# Side-chain swaps in a nanobody against 2-dehydro-3-deoxy-6-phosphogalactonate aldolase

The target is a bacterial 2-dehydro-3-deoxy-6-phosphogalactonate aldolase.

Target sequence: MTREIIAILRGLTTAEAEPVADALINAGITKIEVPLNSPDPFETIRRMIVHAGNRALIGAGTVLDPVQVGQLREIGAGMVVSPDCNPRVIAATKAAGMLSYPGVMTATEAFTALRNGADGLKFFPAFKLGLDGLSALKAVLPPEAATYAVGGVGPAEFGAWLKAGITGFGIGSALFKPGMSVPEIADRAAEMVAAWDAATG

Starting nanobody, numbered sequentially along the chain: EVQLLESGGGLVQPGGSLRLSCAASGRSLSDSFMAWFRQAPGKERELVSEITSDGSLYYADSVKGRFTISRDNSKNTLYLQMNSLKPEDTAVYYCNARIIERNELYNYWGQGTLVTVSS

Computed backbone of the complex, before any changes:
């Protein structure tokens, strides 16, 4: 059973790709994305994919353009995470055999994403939506739609959000910031995993 | 569990041909995206060719017209026919399969098969 925690490694450098991936994977976080506004992001992601092999799903965040989806296909990436709901990015992602996680905040954006084949909805920023907003949207969304809370939601909130029906979480600065040591990342990853396990039983 | 096993690599002279196979076990991959990647010594892994779940084909510019990807769903096997081989085709060739089900990507890599093109 895979934990639905997506690590968001904004600002990760290429040299950090393998040791940070190992720290996350060893802790039990096996869904990892590197935002494309990070240094040399395609090289970083490529090295991570080769290193991780079958142990993790590696992809990119902050993917705004179908051309970037093509570049990700060529290096073997598995998922595309976006801050916005762009139908062209979603369709290109699905045509390339990757998972698509576009950002949404409204019913119109959510249904646009789903109609274009999105695999999950990234509610961003989640703290602005809140649990009441989630409940309201889930009342009209297909019950099978996967939903991810991103932004301002950390391990102390996992239980409440999971009880409200969220599928998972995208975790950024609470897990990784530029300059953070590998042991510190491992400790934070263990905290996230422990909070997930406590909240899911 | 899905496993991918590549075979058919070897030593071949420039201008020669090889046919790589990737036998899949554990589940049918007929509805999957399947691909060949390669990694030359000191270089990074690159996509060579792909066959999508709906049968569309992709070839990297460096191999177009020389390589042909195909699959045989009855044998659960992916093939790469490599003709007119060049020294720059020397690499370990990896089989890749991707299946998306219910918000999950099952992404499988083989262990690779070495192709050496030299006199």
């Amino acid at each position: 059973m895979t934990r639905e925690i997506i690590a968001i490694l904004r600002g990760l450098t290429t040299a950090e790709a393998e040791p940070v991936a190992d720290a996350l994977i060893n802790a039990g976080i096996t869904k990892i994305e590197v935002p494309l506004n990070s240094p040399d992001p395609f090289e970083t992601i490529r090295r991570m994919i080769v290193h991780a092999g079958n142990r993790a799903l590696i992809g990119a965040g902050t993917v705004l353009d179908p051309v970037q989806v093509g570049q990700l296909r060529e290096i073997g990436a598995g998922m595309v995470v976006s801050p916005d709901c762009n139908p062209r990015v979603i369709a290109a992602t699905k045509a390339a055999g990757m998972l698509s996680y576009p950002g949404v905040m409204t019913a119109t954006e959510a249904f646009t994403a789903l109609r274009n084949g999105a695999d999950g909805l990234k509610f961003f920023p989640a703290f602005k939506l809140g649990l009441d907003g989630l409940s309201a949207l889930k009342a009209v969304l297909p019950p099978e739609a996967a939903t991810y809370a991103v932004g301002g939601v950390g391990p102390a909130e996992f239980g409440a959000w999971l009880k409200a029906g969220i599928t998972g979480f995208g975790i950024g600065s609470a897990l990784f910031k530029p300059g953070m040591s590998v042991p510190e990342i491992a400790d934070r990853a263990a905290e996230m995993v422990a909070a997930w396990d406590a909240a899911t039983g | 569990e899905v496993q991918l096993l590549e075979s058919g690599g070897g030593l071949v002279q420039p201008g020669g041909s090889l046919r790589l196979s990737c036998a899949a076990s554990g589940r049918s991959l007929s509805d999957s995206f399947m691909a060949w990647f390669r990694q030359a010594p000191g270089k990074e892994r690159e996509l060579v060719s792909e066959i999508t779940s709906d049968g569309s084909l992709y070839y990297a510019d460096s191999v177009k017209g020389r390589f042909t990807i195909s699959r045989d769903n009855s044998k659960n096997t992916l093939y790469l026919q490599m003709n007119s081989l060049k020294p720059e085709d020397t690499a370990v060739y990896y089989c890749n399969a991707r299946i998306i089900e219910r918000n999950e990507l099952y992404n499988y890599w083989g262990q690779g098969t070495l192709v050496t093109v030299s006199s």

All structures and binding outcomes here are computed predictions, not measurements.

1. The starting nanobody is the working design until a variant beats it. Its Glu104, in CDR3, forms a salt bridge with target Lys31 but lies near the like-charged target Glu4. What is your call on swapping glutamate 104 to leucine: keep, cut, or indifferent? Result: Indifferent; predicted binding is flat, and Glu104 stays. Leucine only grazes target Leu99. Losing an attraction and a repulsion together may roughly cancel out.

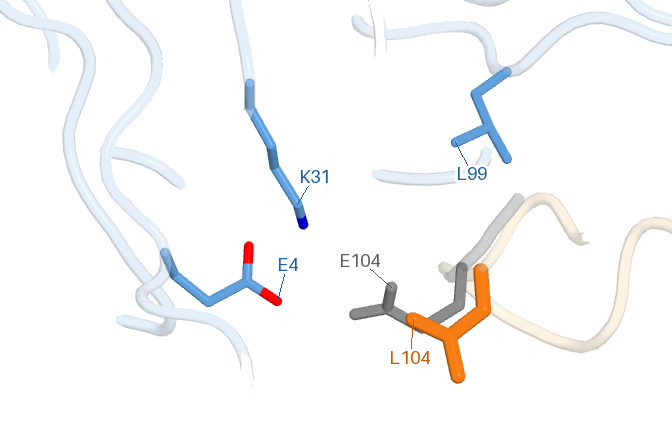
Glutamate 104 to leucine near target Glu4, Lys31 and Leu99, with the old side chain gray, the new one orange and target residues blue. Here and below, any dashes link polar atoms that lie close in one sampled model; the text goes by what most predictions agree on, which may be fewer bonds.

2. In CDR3, Asn103 hydrogen-bonds to the target's strand residues Tyr101 and Tyr148 and rests against its Tyr101, Asp119 and Ala146. Is the asparagine 103 to leucine variant predicted to be the better binder? Result: No, predicted comparable, so Asn103 remains. Leucine still meets target Asp119 and Ala146, and its backbone hydrogen-bonds to target Lys31. The bonds to the tyrosines seem replaceable in this setting.

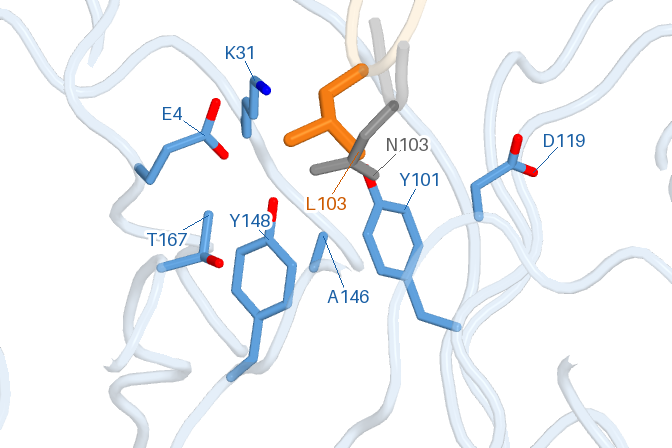
Asparagine 103 to leucine, with target Lys31, Tyr101, Asp119, Ala146 and Tyr148.

3. Glu50, in CDR2, makes a salt bridge with Arg73 on a target helix. Suppose glutamate 50 to aspartate were present. Would the nanobody be a poorer binder? Result: No, a better one by prediction, and this becomes the working design. Aspartate holds the same bridge, while binder Thr52, Tyr58 and Arg98 gain contacts with target Ala95, Glu74 and the Gly76 backbone, respectively. The shorter acid may let its neighbors settle more favorably.

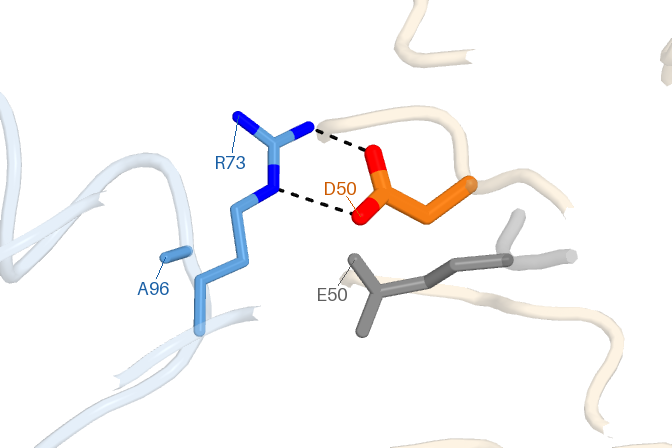
Glutamate 50 to aspartate, with target Arg73 and Ala96.

4. Leu105, in CDR3, sits against a nonpolar patch formed by target Leu57, Gly78 and Leu99. Is leucine 105 to phenylalanine likely to harm binding? Result: Yes, likely very harmful, and the swap is dropped. The ring reaches the same residues, but binder Thr52 and Tyr58 lose their recently gained contacts. A larger, more rigid side chain may fit the patch only by shifting the rest of the nanobody.

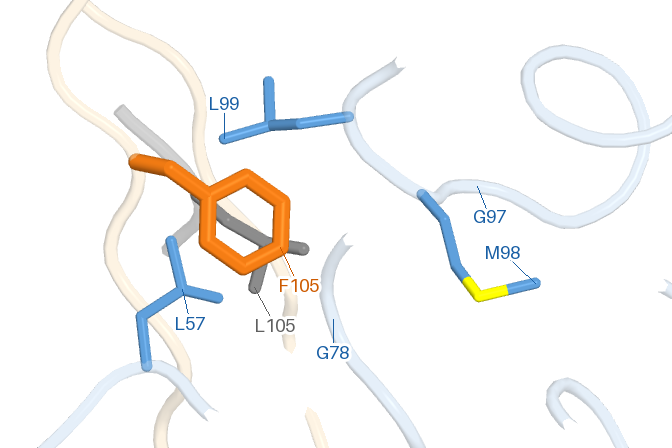
Leucine 105 to phenylalanine, with target Leu57, Gly78 and Leu99.

5. Tyr58, in CDR2, leans on target Glu74, while Arg102, in CDR3, has no lasting target contact. Is the variant with tyrosine 58 to lysine and arginine 102 to valine worth pursuing? Result: No, it is predicted to bind far worse. Lys58 lies against the like-charged target Arg73, and Val102 finds no steady partner. Repulsion and loss of the ring are plausible causes, though the valine's share is unknown.

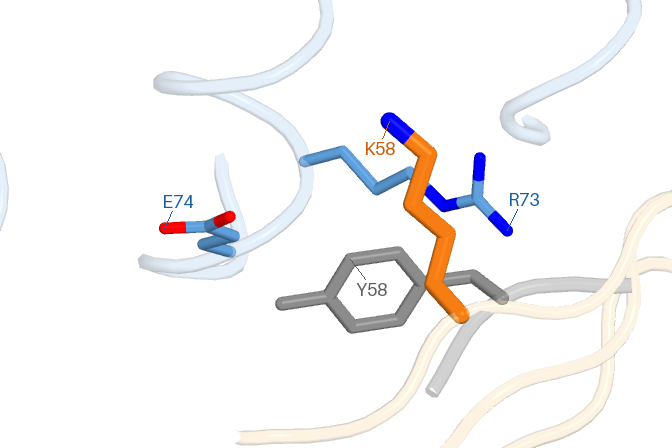
Tyrosine 58 to lysine, with target Arg73 and Glu74.

6. Binder Asn103 hydrogen-bonds to target Tyr101 and Tyr148, and binder Leu105 covers target Leu57, Gly78 and Leu99. What do asparagine 103 to tyrosine and leucine 105 to isoleucine together do to affinity? Result: They lower predicted affinity sharply, and neither is kept. The model cannot place this variant reliably, so contacts offer no explanation. Added bulk at 103 or branching nearer the backbone at 105 might disturb CDR3.

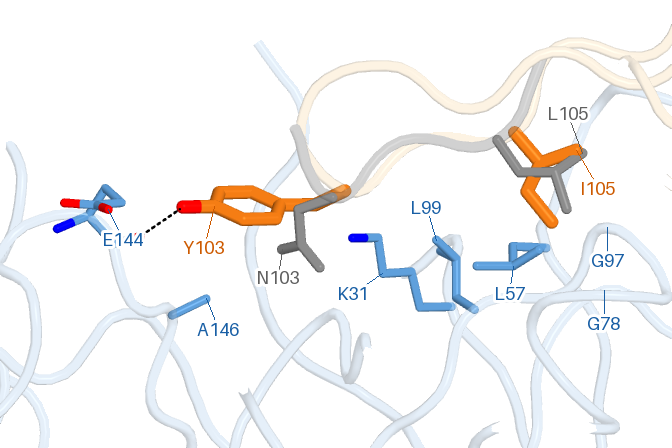
Asparagine 103 to tyrosine and leucine 105 to isoleucine, with target Lys31, Leu57, Leu99 and Ala146.

7. Arg98, in CDR3, hydrogen-bonds to the backbone of target loop residues Gly76, Ala77 and Gly97. Asn107, also in CDR3, has no stable contact. Keep, cut, or indifferent on arginine 98 to tyrosine with asparagine 107 to alanine? Result: Cut; predicted binding worsens greatly, and no trustworthy docked arrangement emerges. Tyrosine cannot reproduce arginine's spread of hydrogen-bond donors, which makes that swap the likelier culprit, although it is not tested alone.

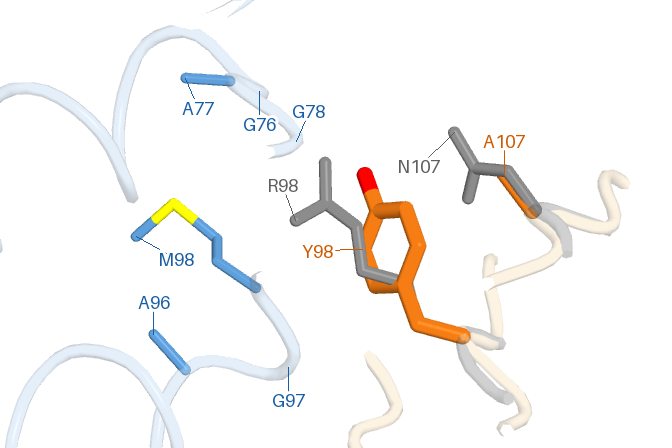
Arginine 98 to tyrosine and asparagine 107 to alanine, laid onto the working design's pose near target Gly76, Ala77 and Gly97.

8. Binder Tyr58 touches target Glu74, and Ile100, in CDR3, lies along target Gly97, Met98 and Leu99. Is the variant with tyrosine 58 to arginine and isoleucine 100 to phenylalanine predicted to be the better binder? Result: No, predicted much worse, so it is set aside. Arg58 hydrogen-bonds to the target Ala95 backbone but brings positive charge beside target Arg73. Phe100 keeps only target Leu99. Repulsion, poorer packing or both could be responsible.

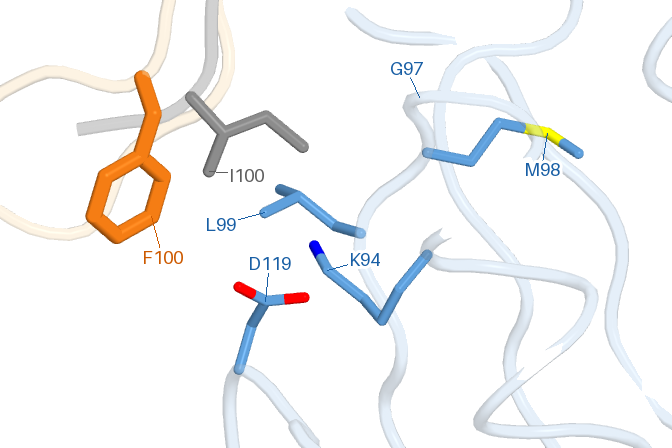
Isoleucine 100 to phenylalanine, with target Gly97, Met98 and Leu99.

9. In the working design, Glu104 sits near the like-charged target Glu4, without a steady salt bridge. Suppose glutamate 104 to aspartate were present. Would the nanobody be a poorer binder? Result: Yes, a poorer one by prediction, so glutamate stays. Aspartate touches target Thr2 and bridges to target Lys31, yet remains close to Glu4. Binder Thr52 and Tyr58 lose contacts, suggesting that the shorter side chain makes its bridge at a cost elsewhere.

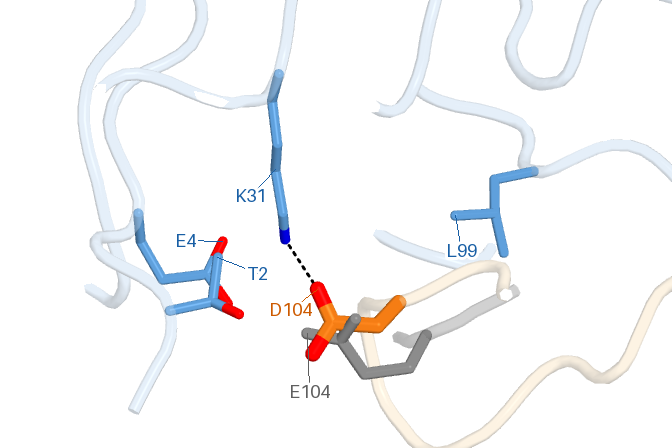
Glutamate 104 to aspartate, with target Thr2, Glu4 and Lys31.

10. Phe33, in CDR1, rests on target Ala96 and Gly97, and binder Asn103 hydrogen-bonds to target Tyr101 and Tyr148. Is phenylalanine 33 to tryptophan with asparagine 103 to arginine likely to harm binding? Result: No, likely beneficial, and both enter the working design. Trp33 covers the same spot. Arg103 forms a salt bridge with target Glu4, hydrogen-bonds to Tyr148 and lies against Asp119 and Ala146, while binder Glu104 gains a hydrogen bond to target Thr2. A positive charge plausibly suits this acidic area, but the larger ring may also contribute.

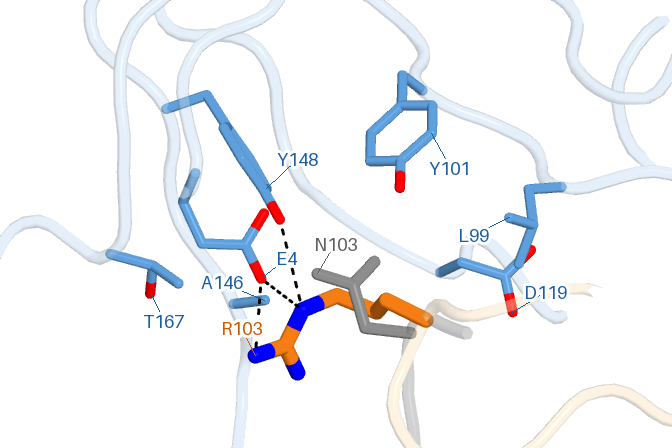
Asparagine 103 to arginine, with target Glu4, Asp119, Ala146 and Tyr148.

11. Binder Glu104 now hydrogen-bonds to target Thr2 and forms a salt bridge with target Lys31. Is the glutamate 104 to glycine variant worth pursuing? Result: No, it is predicted to bind much worse. Glycine only brushes target Leu99, and binder Arg103 loses hold of target Tyr148. Since leucine is tolerated here in the starting design, lost bulk and a floppier loop may matter as well as lost charge.

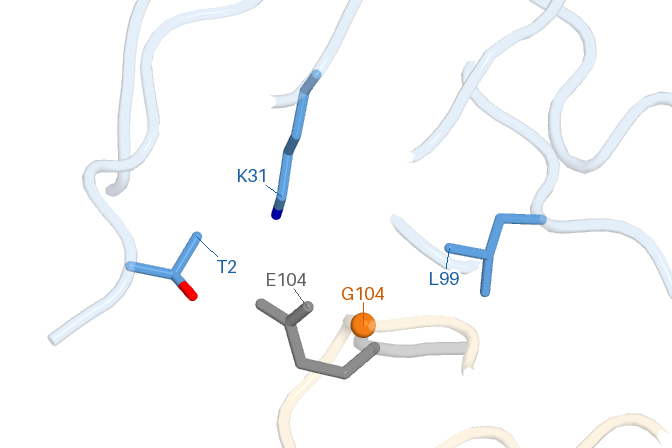
Glutamate 104 to glycine, with target Thr2, Lys31 and Leu99.

12. Binder Leu105 currently contacts target Leu57 and Gly78. What does leucine 105 to valine do to affinity? Result: It lowers predicted affinity, and leucine is retained. Valine touches target Leu57 and Leu99 but no longer reaches Gly78. With phenylalanine also faring badly, the patch appears to select for leucine's size and shape as well as nonpolar character.

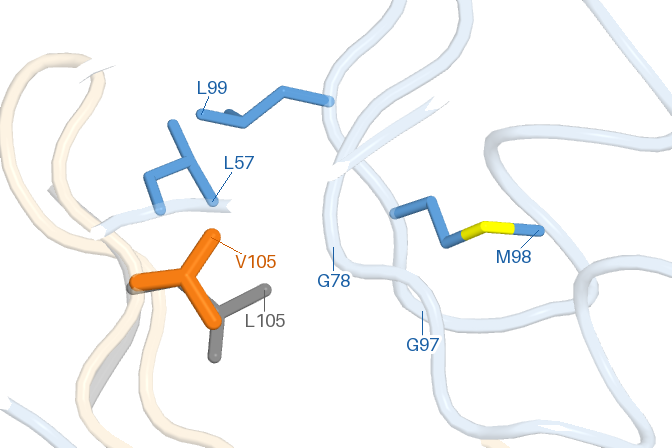
Leucine 105 to valine, with target Leu57, Gly78 and Leu99.

13. Thr52, in CDR2, sits against Ala95 on a target helix, and binder Asn107 just skims target Asn54. Keep, cut, or indifferent on threonine 52 to serine with asparagine 107 to glutamine? Result: Keep; predicted binding improves, and the working design takes both. Ser52 still meets target Ala95, and Gln107 is as marginal at target Asn54 as its predecessor. The contacts do not explain the gain or show which swap supplies it.

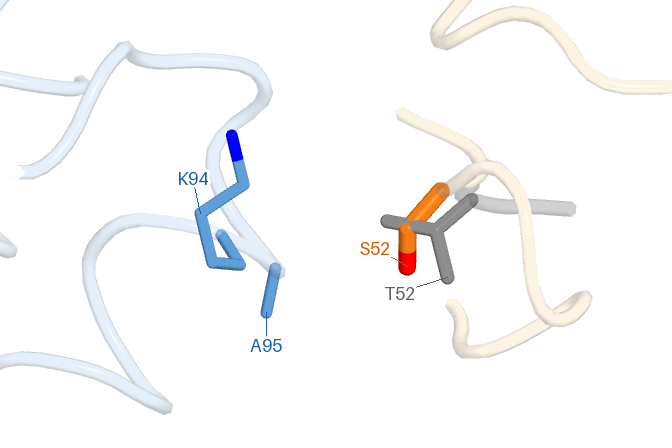
Threonine 52 to serine, with target Lys94 and Ala95.

14. Binder Tyr58 now lies on target Arg73 and hydrogen-bonds to Glu74. Binder Arg103 bridges to target Glu4 and hydrogen-bonds to Tyr148. Is the variant with tyrosine 58 to leucine and arginine 103 to tyrosine predicted to be the better binder? Result: No, predicted far worse, and it is discarded. Leu58 keeps target Arg73 but cannot hydrogen-bond to Glu74. Tyr103 touches target Glu4, Ala146 and Thr167 and bonds to Lys31 through its backbone, but loses the bridge and Tyr148. Polar losses at either site could account for the drop.

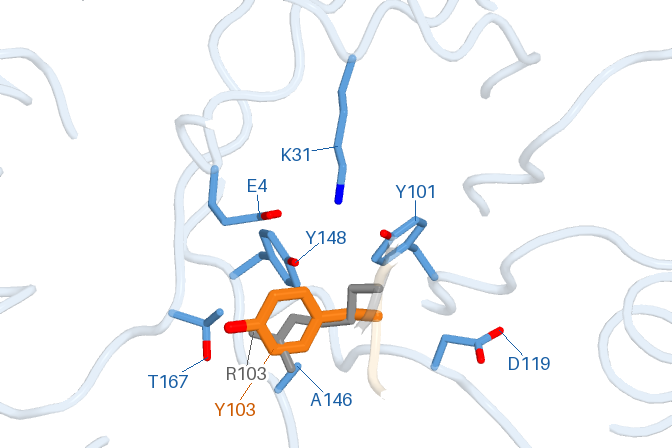
Arginine 103 to tyrosine, with target Glu4, Lys31, Ala146, Tyr148 and Thr167.

15. Binder Asp50 pairs with target Arg73, and binder Ser52 touches target Ala95. Suppose aspartate 50 to glycine and serine 52 to alanine were present. Would the nanobody be a poorer binder? Result: Yes, a poorer one by prediction, so neither is adopted. Ala52 preserves its contact, but Gly50 has none. Binder Trp33 picks up target Arg73 and loses a hydrogen bond to the Ala96 backbone. The missing salt bridge is the likeliest cause, though it is not isolated.

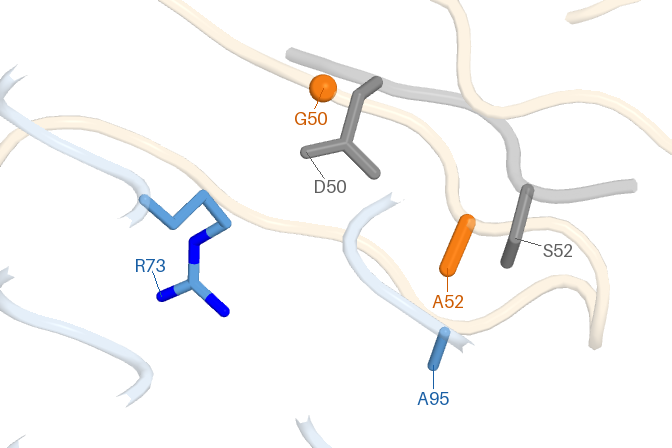
Aspartate 50 to glycine and serine 52 to alanine, with target Arg73 and Ala95.

16. Binder Arg102 has no steady partner, whereas Arg103 engages target Glu4, Ala146 and Tyr148. Is arginine 102 to tryptophan with arginine 103 to leucine likely to harm binding? Result: Yes, likely very harmful, and both arginines stay. Trp102 hardly reaches target Thr167. Leu103 meets target Glu4 and Ala146 and bonds to Lys31 through its backbone, without the salt bridge or the Tyr148 bond. Leucine is an even trade for asparagine in variant 2, so the loss may reflect arginine's advantage, the tryptophan or both.

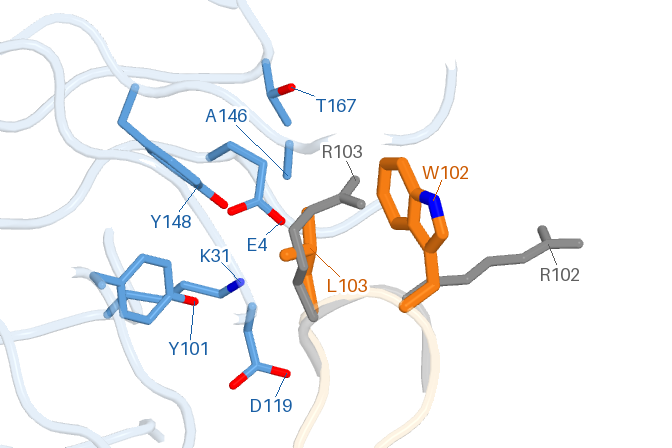
Arginine 102 to tryptophan and arginine 103 to leucine, with target Glu4, Ala146, Tyr148 and Thr167.

17. Binder Ile100 touches target Leu99, and binder Glu104 engages target Thr2 and Lys31 while lying near Glu4. Is the variant with isoleucine 100 to valine and glutamate 104 to arginine worth pursuing? Result: No, it is predicted to bind far worse. Val100 retains target Leu99 and Arg104 still hydrogen-bonds to Thr2, but the Lys31 bridge disappears and binder Leu105 slips from target Leu57 to Leu99. The charge reversal may unsettle CDR3, although the smaller valine could share the blame.

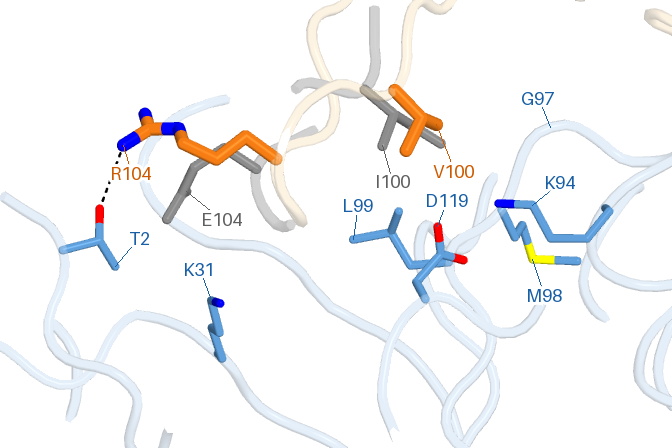
Isoleucine 100 to valine and glutamate 104 to arginine, with target Thr2, Lys31 and Leu99.

18. Binder Ser52 contacts target Ala95, and binder Tyr58 spans target Arg73 and Glu74. What do serine 52 to threonine and tyrosine 58 to histidine together do to affinity? Result: They lower predicted affinity, and the working design stands. Thr52 keeps target Ala95, and His58 keeps Arg73 but loses the Glu74 hydrogen bond. Histidine may be too short to make it, though restoring threonine also undoes part of variant 13.

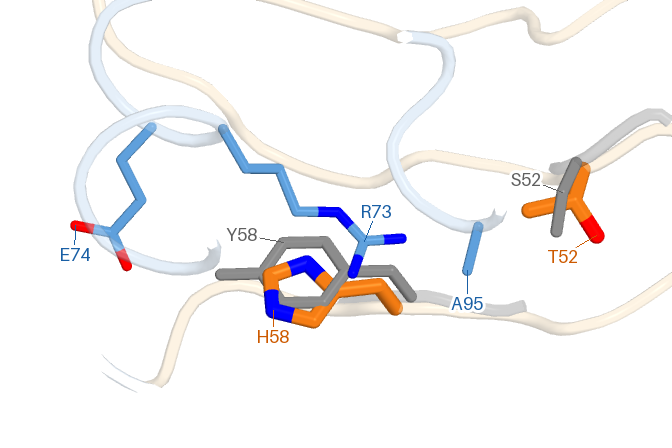
Serine 52 to threonine and tyrosine 58 to histidine, with target Arg73, Glu74 and Ala95.

The best design is variant 13, which carries Trp33, Asp50, Ser52, Arg103 and Gln107. It is predicted to bind far better than the start, and its interface is modelled with confidence.

Final sequence: EVQLLESGGGLVQPGGSLRLSCAASGRSLSDSWMAWFRQAPGKERELVSDISSDGSLYYADSVKGRFTISRDNSKNTLYLQMNSLKPEDTAVYYCNARIIERRELYQYWGQGTLVTVSS

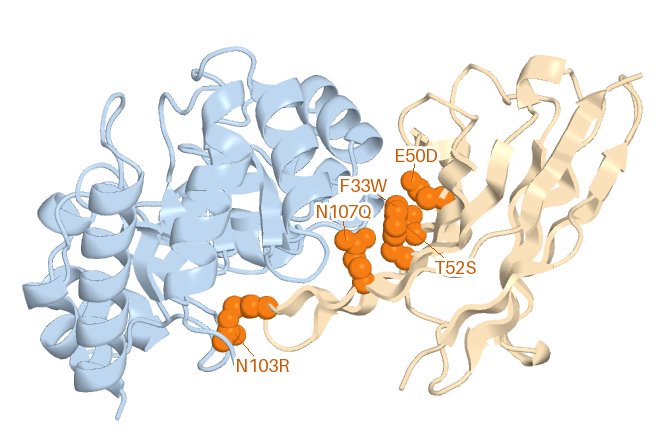
The final complex, with the target pale blue, the binder pale orange and the side chains that differ from the start as orange spheres.

Around target Arg73 and Glu74, the predictions favor a short acid at binder position 50 and tyrosine at 58, whose ring lies on the arginine while it hydrogen-bonds to the glutamate. Beside target Ala95 to Gly97, they favor Trp33 and a small Ser52, though these arrive paired with Arg103 and Gln107, respectively. Framework Glu44 and Leu47, never varied, add a salt bridge to target Arg46 and packing against Arg73 and Glu74.

In CDR3, the predictions favor Arg98 to donate hydrogen bonds to the target's loop backbone, Ile100 against target Leu99, and Leu105 on target Leu57 and Gly78. They also favor a charged pair, with Arg103 reaching target Glu4 and Tyr148, and Glu104 reaching target Thr2 and Lys31.

The clearest swaps to avoid, each predicted worse on its own, are phenylalanine or valine at 105 and aspartate or glycine at 104. Paired swaps also argue, less directly, against positive charge at 58 or 104, removing the acid at 50, and giving up Tyr58, Arg98 or Arg103.